# A minibinder against a Gemmatimonadota response regulatory domain

The target was a response regulatory domain-containing protein from a Gemmatimonadota bacterium.

Target sequence: MLIVMPEQWRRALLRAALREVGYDAIGARGIAEAQLIRAVVPDRGTVRVIIVDQAALGTGGLSRFAALRERHENPRTILLARATVDAPKGPWDRVLRRPVSIEQIVAAVRSLVPLPQRARAPID

Starting binder: SKGSFSKDEMERLLARKLKKAKKQGKMSELIKAFEKFMKKFMKENPGSIDMKELKKKMDKFFEKHLGNQ

Predicted complex (target, then binder):
Amino acid sequence: MLIVMPEQWRRALLRAALREVGYDAIGARGIAEAQLIRAVVPDRGTVRVIIVDQAALGTGGLSRFAALRERHENPRTILLARATVDAPKGPWDRVLRRPVSIEQIVAAVRSLVPLPQRARAPID
Amino acid sequence: SKGSFSKDEMERLLARKLKKAKKQGKMSELIKAFEKFMKKFMKENPGSIDMKELKKKMDKFFEKHLGNQ
Repeated sequence: MLIVMPEQWRRALLRAALREVGYDAIGARGIAEAQLIRAVVPDRGTVRVIIVDQAALGTGGLSRFAALRERHENPRTILLARATVDAPKGPWDRVLRRPVSIEQIVAAVRSLVPLPQRARAPID
Repeated sequence: SKGSFSKDEMERLLARKLKKAKKQGKMSELIKAFEKFMKKFMKENPGSIDMKELKKKMDKFFEKHLGNQ
């Protein structure tokens, strides 16, 4: 999966938490950096989920995000929205309003793209 | 990245500490506590972040919550 978040410590914590529950995640600070990621990773398959922070959607960000999403064959999408502003319209499968915890984001990922393997390890 | 505590180093540290927390059954507790710790650190350190000081405080945070092993 792909995480597009400007804030380094939260992005790093989310990647680590997702890894511990069986998801492999690639992080980017913004859409431009995310566009450098290949659509197919030979040992992991395609990007199945994009998590995007509303802060990463600058001017023209929705158009650039649509191109990114199409490049990965329209994966499921989670928007991390600001608390006090209506979320922009877009191809969101989930919209999580701040304040949002790392655990809430992980739960949303598990709901959208459950692992088909053995019983999942809980975060606790 | 800036300073001696790079983006990659933070990611590797968090990965190691969350794995340790999971083995102790403390992963959820540690995540919540770390979120609070980082929010406090950012509030107390507006502007440019001293990455050496951040790493020092993070090392103490993890020692306190996970012990020294």

All structures and outcomes described here were computed, so they are plausible predictions that no measurement has verified.

## The first helix, from target Gln8 to Glu20

In the starting binder, K7I/E11D/L14G was predicted to reduce binding severely. On its first helix, Lys7 had rested on target Gln8, Glu11 had formed a salt bridge with target Arg15, and Leu14 had covered target Ala12 and Leu13. The new design could not be placed reliably. Glycine removes a packing side chain and destabilizes helices, making it a plausible cause, though the shorter aspartate may also have fallen short of the target arginine.

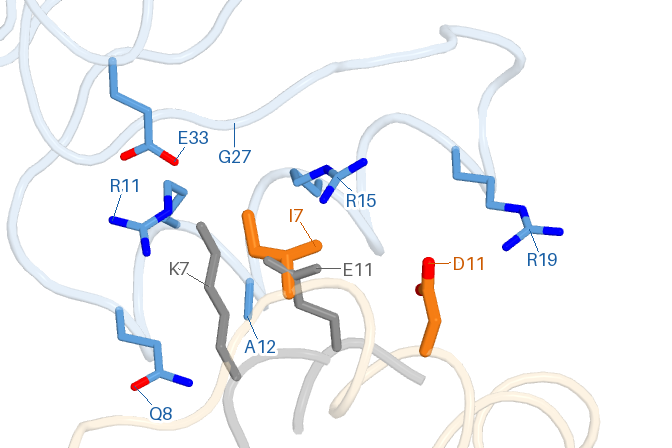
K7I and E11D on the starting pose near target Gln8, Ala12 and Arg15, with old side chains gray, new ones orange and target residues blue. Each close-up shows one of several predicted models, with close polar atoms joined by dashes; the text counts only contacts that most of the models share.

Had M10N/L18S been adopted, the target would have been held far more weakly, according to the prediction. Binder Met10 had lain against target Gln8 and Trp9, and binder Leu18 against target Leu13, Ala16 and Ala17. With both made smaller and polar, no convincing complex emerged, perhaps because too much hydrophobic surface went at once.

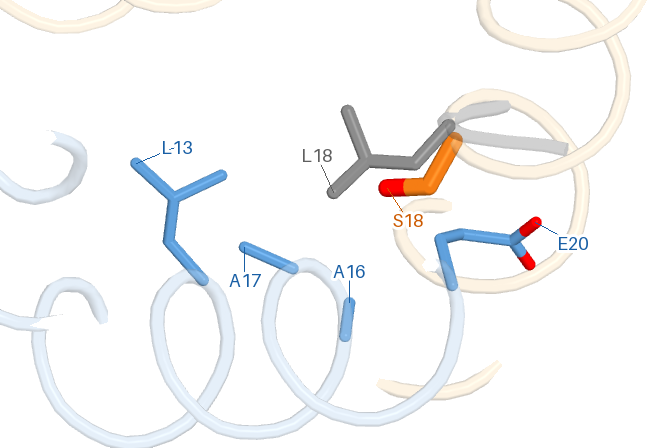
L18S on the starting pose, beside target Leu13, Ala16, Ala17 and Glu20.

When K7P/L18V was introduced, the predicted verdict was improvement. Binder Lys7 had paired with target Glu33 but also sat near the like charges of target Arg11 and Arg29. Pro7 still lay against target Gln8 and added a backbone hydrogen bond to it. Proline is often comfortable at the start of a helix, and here it may also have relieved repulsion. Binder Val18 kept target Ala16 while trading Leu13 and Ala17 for Glu20, which binder Lys19 now reached too. Either change could have been responsible, and both were carried forward in the template, the best design so far.

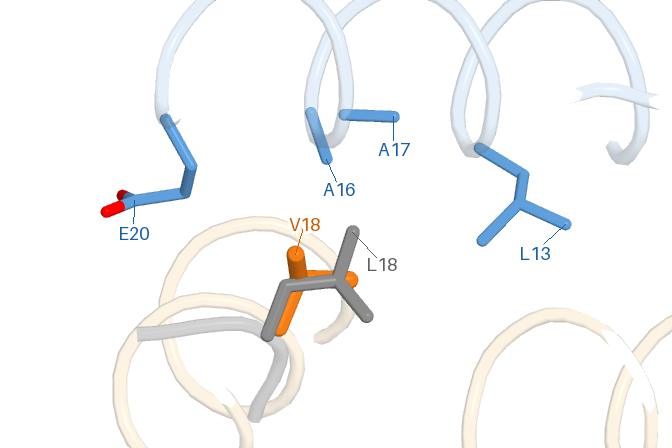
L18V with target Leu13, Ala16, Ala17 and Glu20.

## The hydrophobic patch at target Leu13 and its charged rim

The E11W/F34Y/E35N design was modelled as a much looser binder than the template. Tryptophan removed the binder's charge opposite target Arg15, tyrosine added a hydroxyl to the ring lying on target Leu13, and asparagine shortened the side chain that had met target Trp9 and Ile102. With both helices altered and no dependable pose, the cause could not be narrowed down.

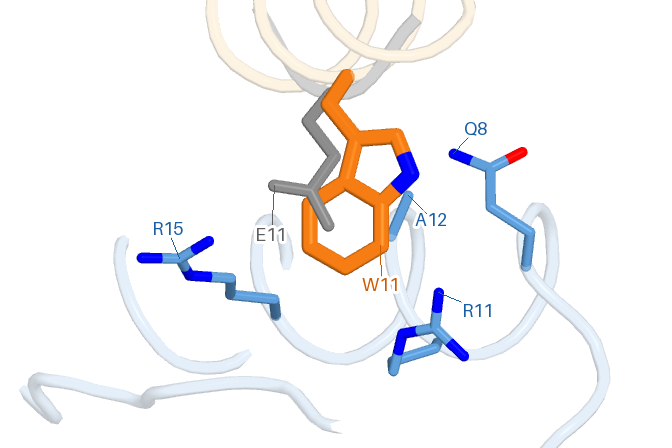
E11W on the template's pose, near target Gln8, Arg11, Ala12 and Arg15.

With K22N/F34W, predicted affinity went sharply down. Binder Asn22 still hydrogen-bonded to target Glu20, although lysine's bond to that residue's backbone was gone, and binder Trp34 still sat on target Leu13. Nearby, binder Met27 lost touch with target Ala17. The larger ring may have disturbed the fit, but such modest differences hardly explained so large a loss.

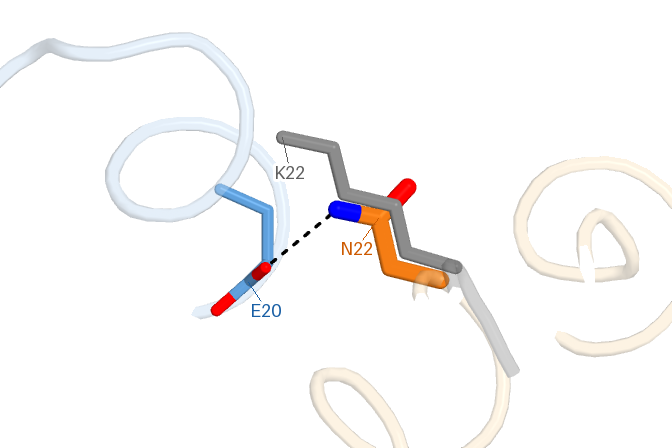
K22N beside target Glu20.

F34Y/E35Q was, by prediction, probably a much worse binder. The template's Phe34 and Glu35 had covered target Leu13, Trp9 and Ile102 between them, and this design found no settled position. Both changes look conservative, but burying a hydroxyl is costly unless it finds a partner, and an amide lacks glutamate's charge. F34Y had now appeared in two poor designs, each time alongside a change at binder position 35.

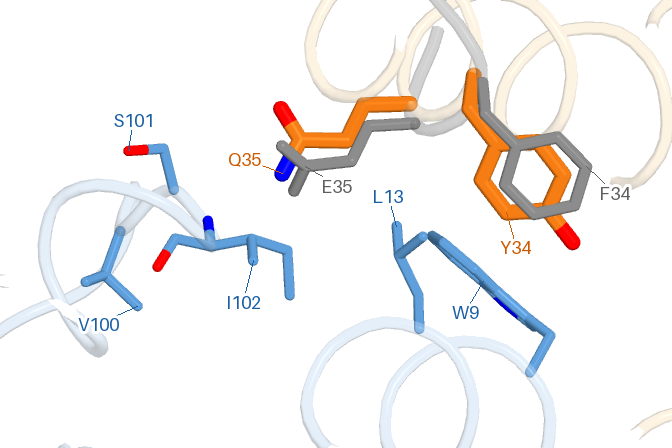
F34Y and E35Q on the template's pose, with target Trp9, Leu13, Ser101 and Ile102.

In this binder, K22R/K39R was predicted to leave binding about the same. Arg22 made a salt bridge with target Glu20 in place of lysine's hydrogen bond to the target backbone. Binder Lys39 had been close to the like charge of target Arg10, whereas Arg39 made no lasting contact. Both changes conserved charge, which may be why so little happened, and the template kept its lysines.

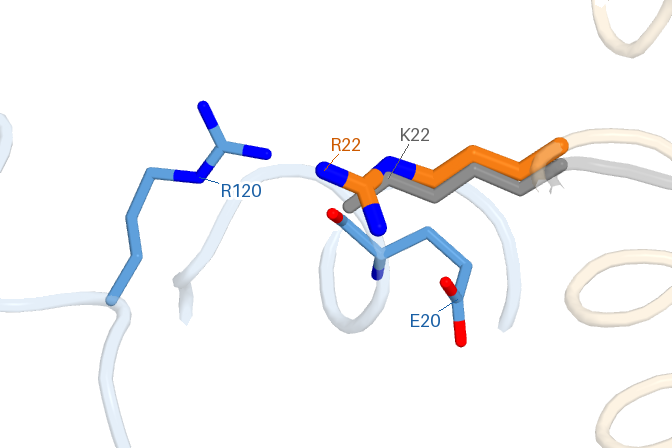
K22R with target Glu20 and Arg120.

With L14I/I31M/F34R in place, the target was expected to be held much more weakly. The binder's Leu14, Ile31 and Phe34 had all converged on target Leu13, with Ile31 also reaching target Ile102. No trustworthy pose remained. Putting a charged arginine into that hydrophobic cluster seemed the likeliest problem, although it was not tested alone.

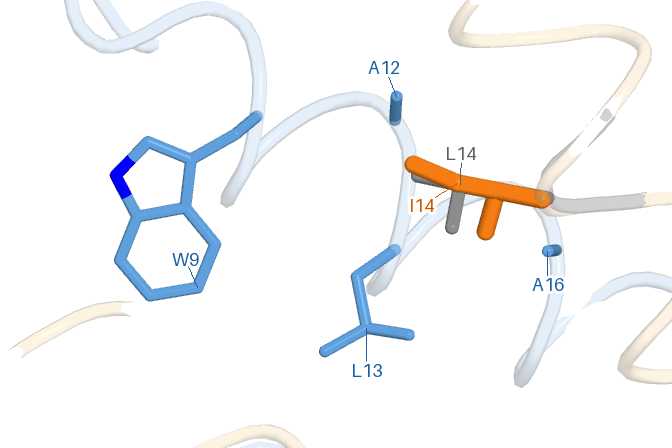
L14I on the template's pose, among target Trp9, Ala12, Leu13 and Ala16.

For L14R/K19I, the computed verdict was severe impairment. Binder Leu14 had rested on target Ala12 and Leu13, and binder Lys19 on target Glu20, but the new design had no well-defined place on the target. The changes put a charge opposite nonpolar residues and a hydrocarbon opposite an acid, and either mismatch could have contributed.

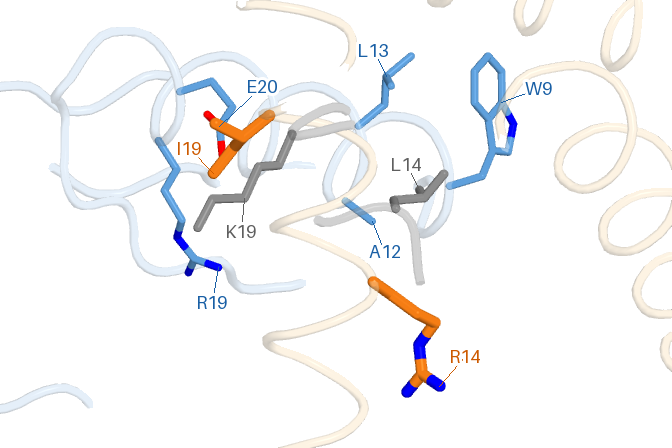
L14R and K19I on the template's pose, facing target Ala12, Leu13, Arg19 and Glu20.

## Around target Trp9 and Arg10

The M10Q/L14I/K39D design was modelled as a tighter binder than the template. Where binder Lys39 had faced the positive charge of target Arg10, Asp39 formed a salt bridge with it and also leaned on target Trp9. Binder Ile14 kept leucine's contacts with target Ala12 and Leu13, suggesting that isoleucine had not been the main trouble in L14I/I31M/F34R.

Some packing was given up. Binder Gln10 only grazed target Gln8, where methionine had covered both Gln8 and Trp9, and the binder's Val18 and Met27 lost target Glu20 and Ala17, respectively. Turning repulsion into attraction was the most natural explanation for the gain, though no design isolated it. All three changes joined the template.

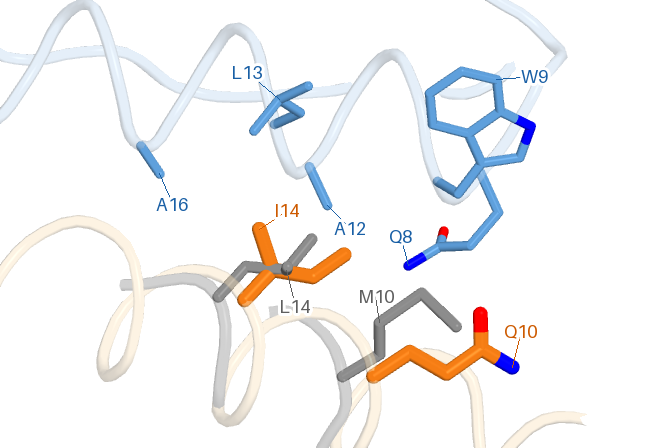
M10Q and L14I with target Gln8, Trp9, Ala12 and Leu13.

Predicted affinity fell steeply with E11M/E35W/D39V. In the new template, Glu11 paired with target Arg15, while Glu35 and Asp39 both paired with target Arg10. Binder Glu35 also lay against target Ser101 and Ile102 and hydrogen-bonded to the latter's backbone. Hydrophobic replacements could supply none of those salt bridges, which probably explained the lack of a credible pose.

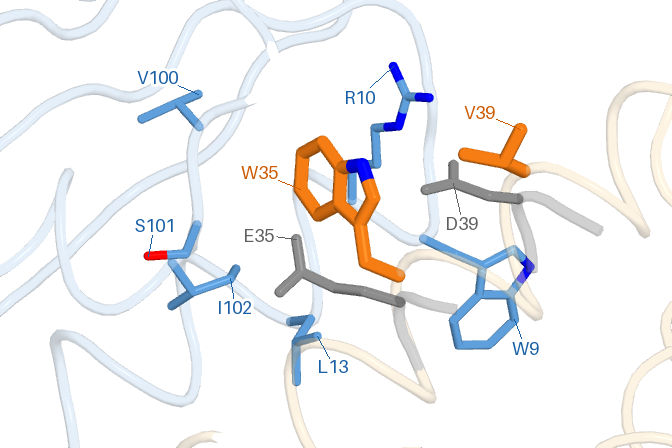
E35W and D39V near target Trp9, Arg10, Ser101 and Ile102.

## Both helices along the target's Gln8 to Glu20 face

I14F/K19N came out of the prediction as probably a far worse binder. The template's Ile14 had fitted against target Ala12 and Leu13, and its Lys19 had by now gained a salt bridge with target Glu20. The design could not be positioned with any certainty. A phenyl ring may have been too bulky so near the target helix, and asparagine had no charge to offer the glutamate.

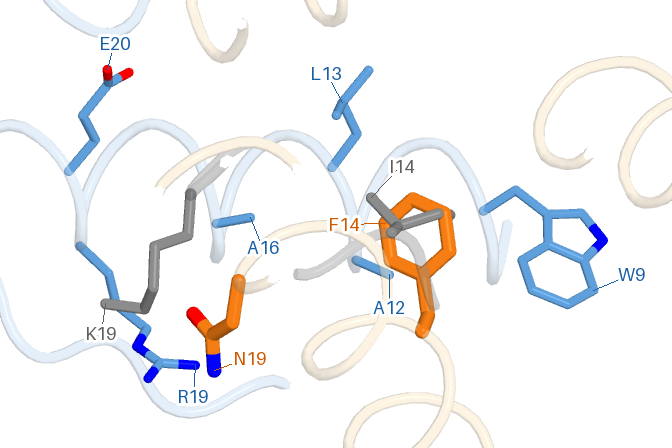
I14F and K19N with target Ala12, Leu13, Ala16 and Glu20.

In this binder, E11H/I31K was predicted to weaken binding greatly. The complex took a different arrangement: binder position 11 left target Ala12 and Arg15 for Trp9, Arg10 and Leu13, while position 31 left target Leu13, Ala17 and Ile102 for Gln8 and Trp9. Lysine was probably hard to bury in isoleucine's hydrophobic site, and losing the salt bridge to target Arg15 may have helped the binder slip.

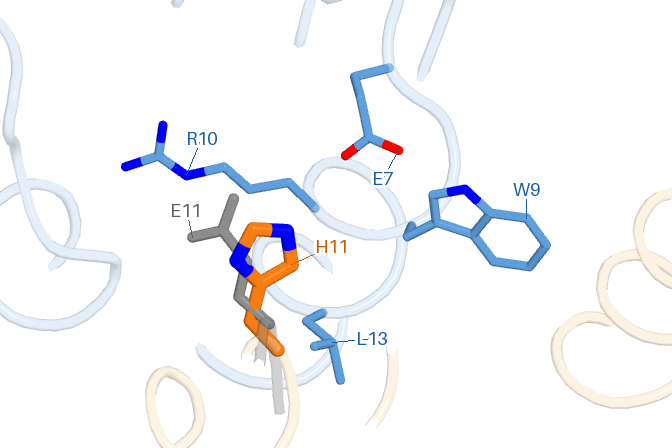
E11H, with the old binder laid onto the new pose, near target Glu7, Trp9, Arg10 and Leu13.

Adopting P7N/M27I/M38F would have left the target far more loosely held, as modelled. Binder Asn7 touched target Gln8 without proline's backbone hydrogen bond, Ile27 stayed on target Glu20, and Phe38 reached target Glu7 as well as Trp9. The pose shifted, parting binder Lys19 from target Glu20 and binder Asp39 from target Trp9. Stiffer side chains in place of flexible methionines may have displaced the binder.

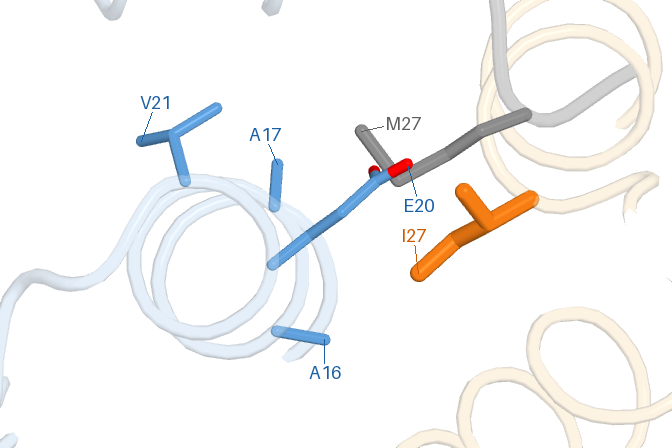
M27I beside target Ala16, Ala17, Glu20 and Val21.

When K22M/M38I was introduced, the prediction was again one of heavy impairment. Binder Lys22 had held target Glu20 through both a salt bridge and a hydrogen bond to its backbone, neither of which methionine could reproduce. Branched isoleucine may also have fitted target Trp9 less well than binder Met38 had. There was no reliable structure to distinguish these ideas.

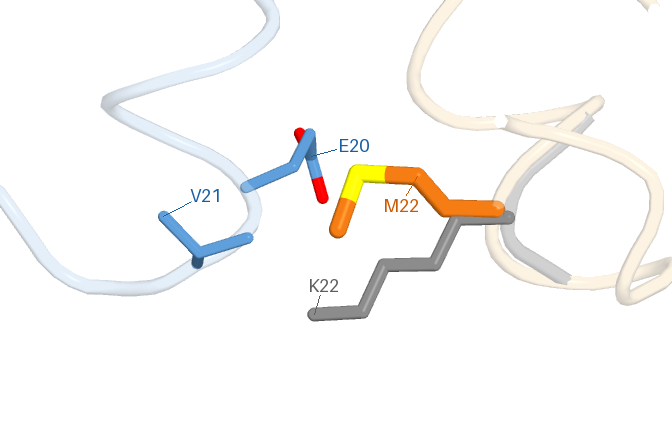
K22M on the template's pose, next to target Glu20 and Val21.

The A15I/V18Y/S28K design was computed to be much looser than the template. Binder Ala15 had just brushed target Ala16, Val18 had rested on that same alanine, and Ser28 had hydrogen-bonded to target Glu103. No clear pose survived. Lysine might seem a good partner for that glutamate, but the two enlarged side chains could have held the binder's first helix away from the target.

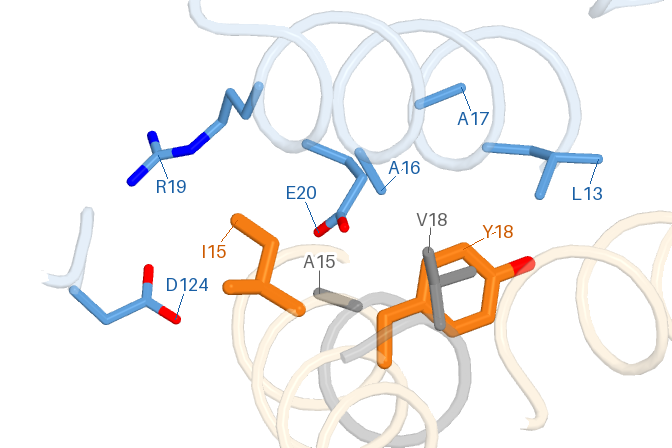
A15I and V18Y near target Leu13, Ala16, Ala17 and Glu20.

With M38L/M42G, predicted affinity went down, though less drastically. Binder Leu38 stayed on target Trp9, while Gly42 gave up methionine's faint contact with it. The binder's Gln10 and Phe41 now engaged that tryptophan, Gln10 with a hydrogen bond, but its Phe34 and Asp39 came away, and its Pro7 no longer lay against target Gln8. The new contacts apparently did not repay the old, and glycine may also have weakened the second helix.

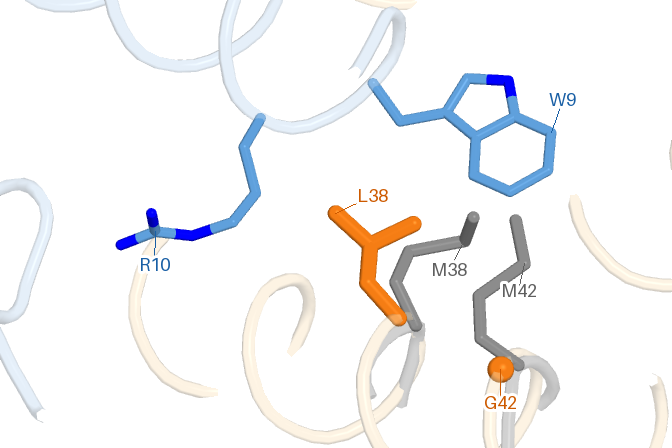
M38L and M42G with target Trp9 and Arg10.

I14F/V18Y/K22G was probably a much poorer binder, to judge by the prediction. Aromatic rings replaced the compact binder side chains on target Ala12, Leu13 and Ala16, and glycine removed the lysine that had gripped target Glu20. The design had no convincing pose, like the earlier ones containing I14F or V18Y, which was consistent with crowding but did not prove it.

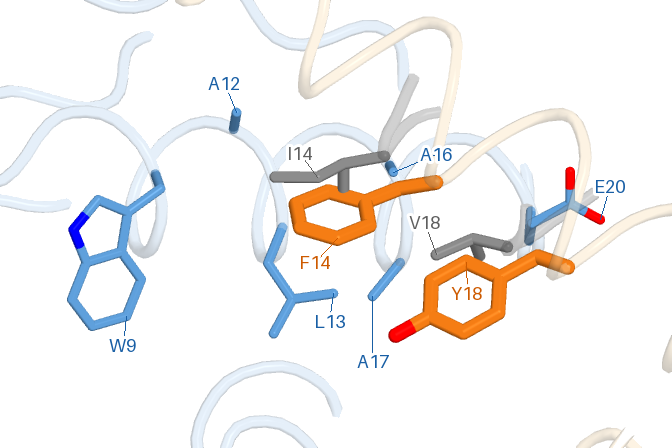
I14F and V18Y facing target Ala12, Leu13, Ala16 and Glu20.

## The interface as a whole

The best design was K7P/M10Q/L14I/L18V/K39D, which had a confidently modelled interface and was predicted to bind better than the starting binder.

Final sequence: SKGSFSPDEQERLIARKVKKAKKQGKMSELIKAFEKFMDKFMKENPGSIDMKELKKKMDKFFEKHLGNQ

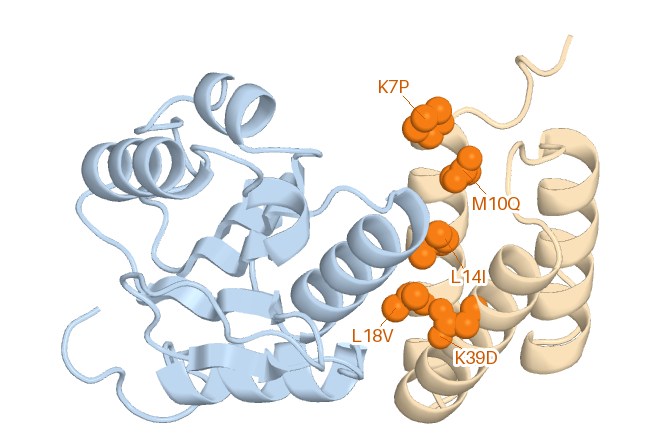
The whole final complex, with the target pale blue, the binder pale orange and side chains that differ from the start as orange spheres.

Since changes always came in groups, preferences at single positions remained inferences. The predictions favored a hydrophobic center on the binder: leucine or isoleucine at 14, Ile31 and Phe34 around target Leu13, a compact valine at 18 on target Ala16, and flexible Met38 on target Trp9. Proline suited binder position 7, beside target Gln8, and position 10 tolerated glutamine.

Around that center, they favored complementary charges and hydrogen bonds. The binder needed acids opposite the arginines, with Glu11 on target Arg15 and both Glu35 and Asp39 on target Arg10. Target Glu20 was best met by binder Lys19 and a lysine or arginine at 22. Binder Ser28 and Lys32 engaged target Glu103, though Lys32 was never varied.

The predictions disfavored designs that put charged or polar groups in the center, aromatic rings at binder positions 14, 18 or 38, a larger ring at 34, or glycines within the helices, as well as those that stripped away the salt bridges to target Arg10, Arg15 or Glu20.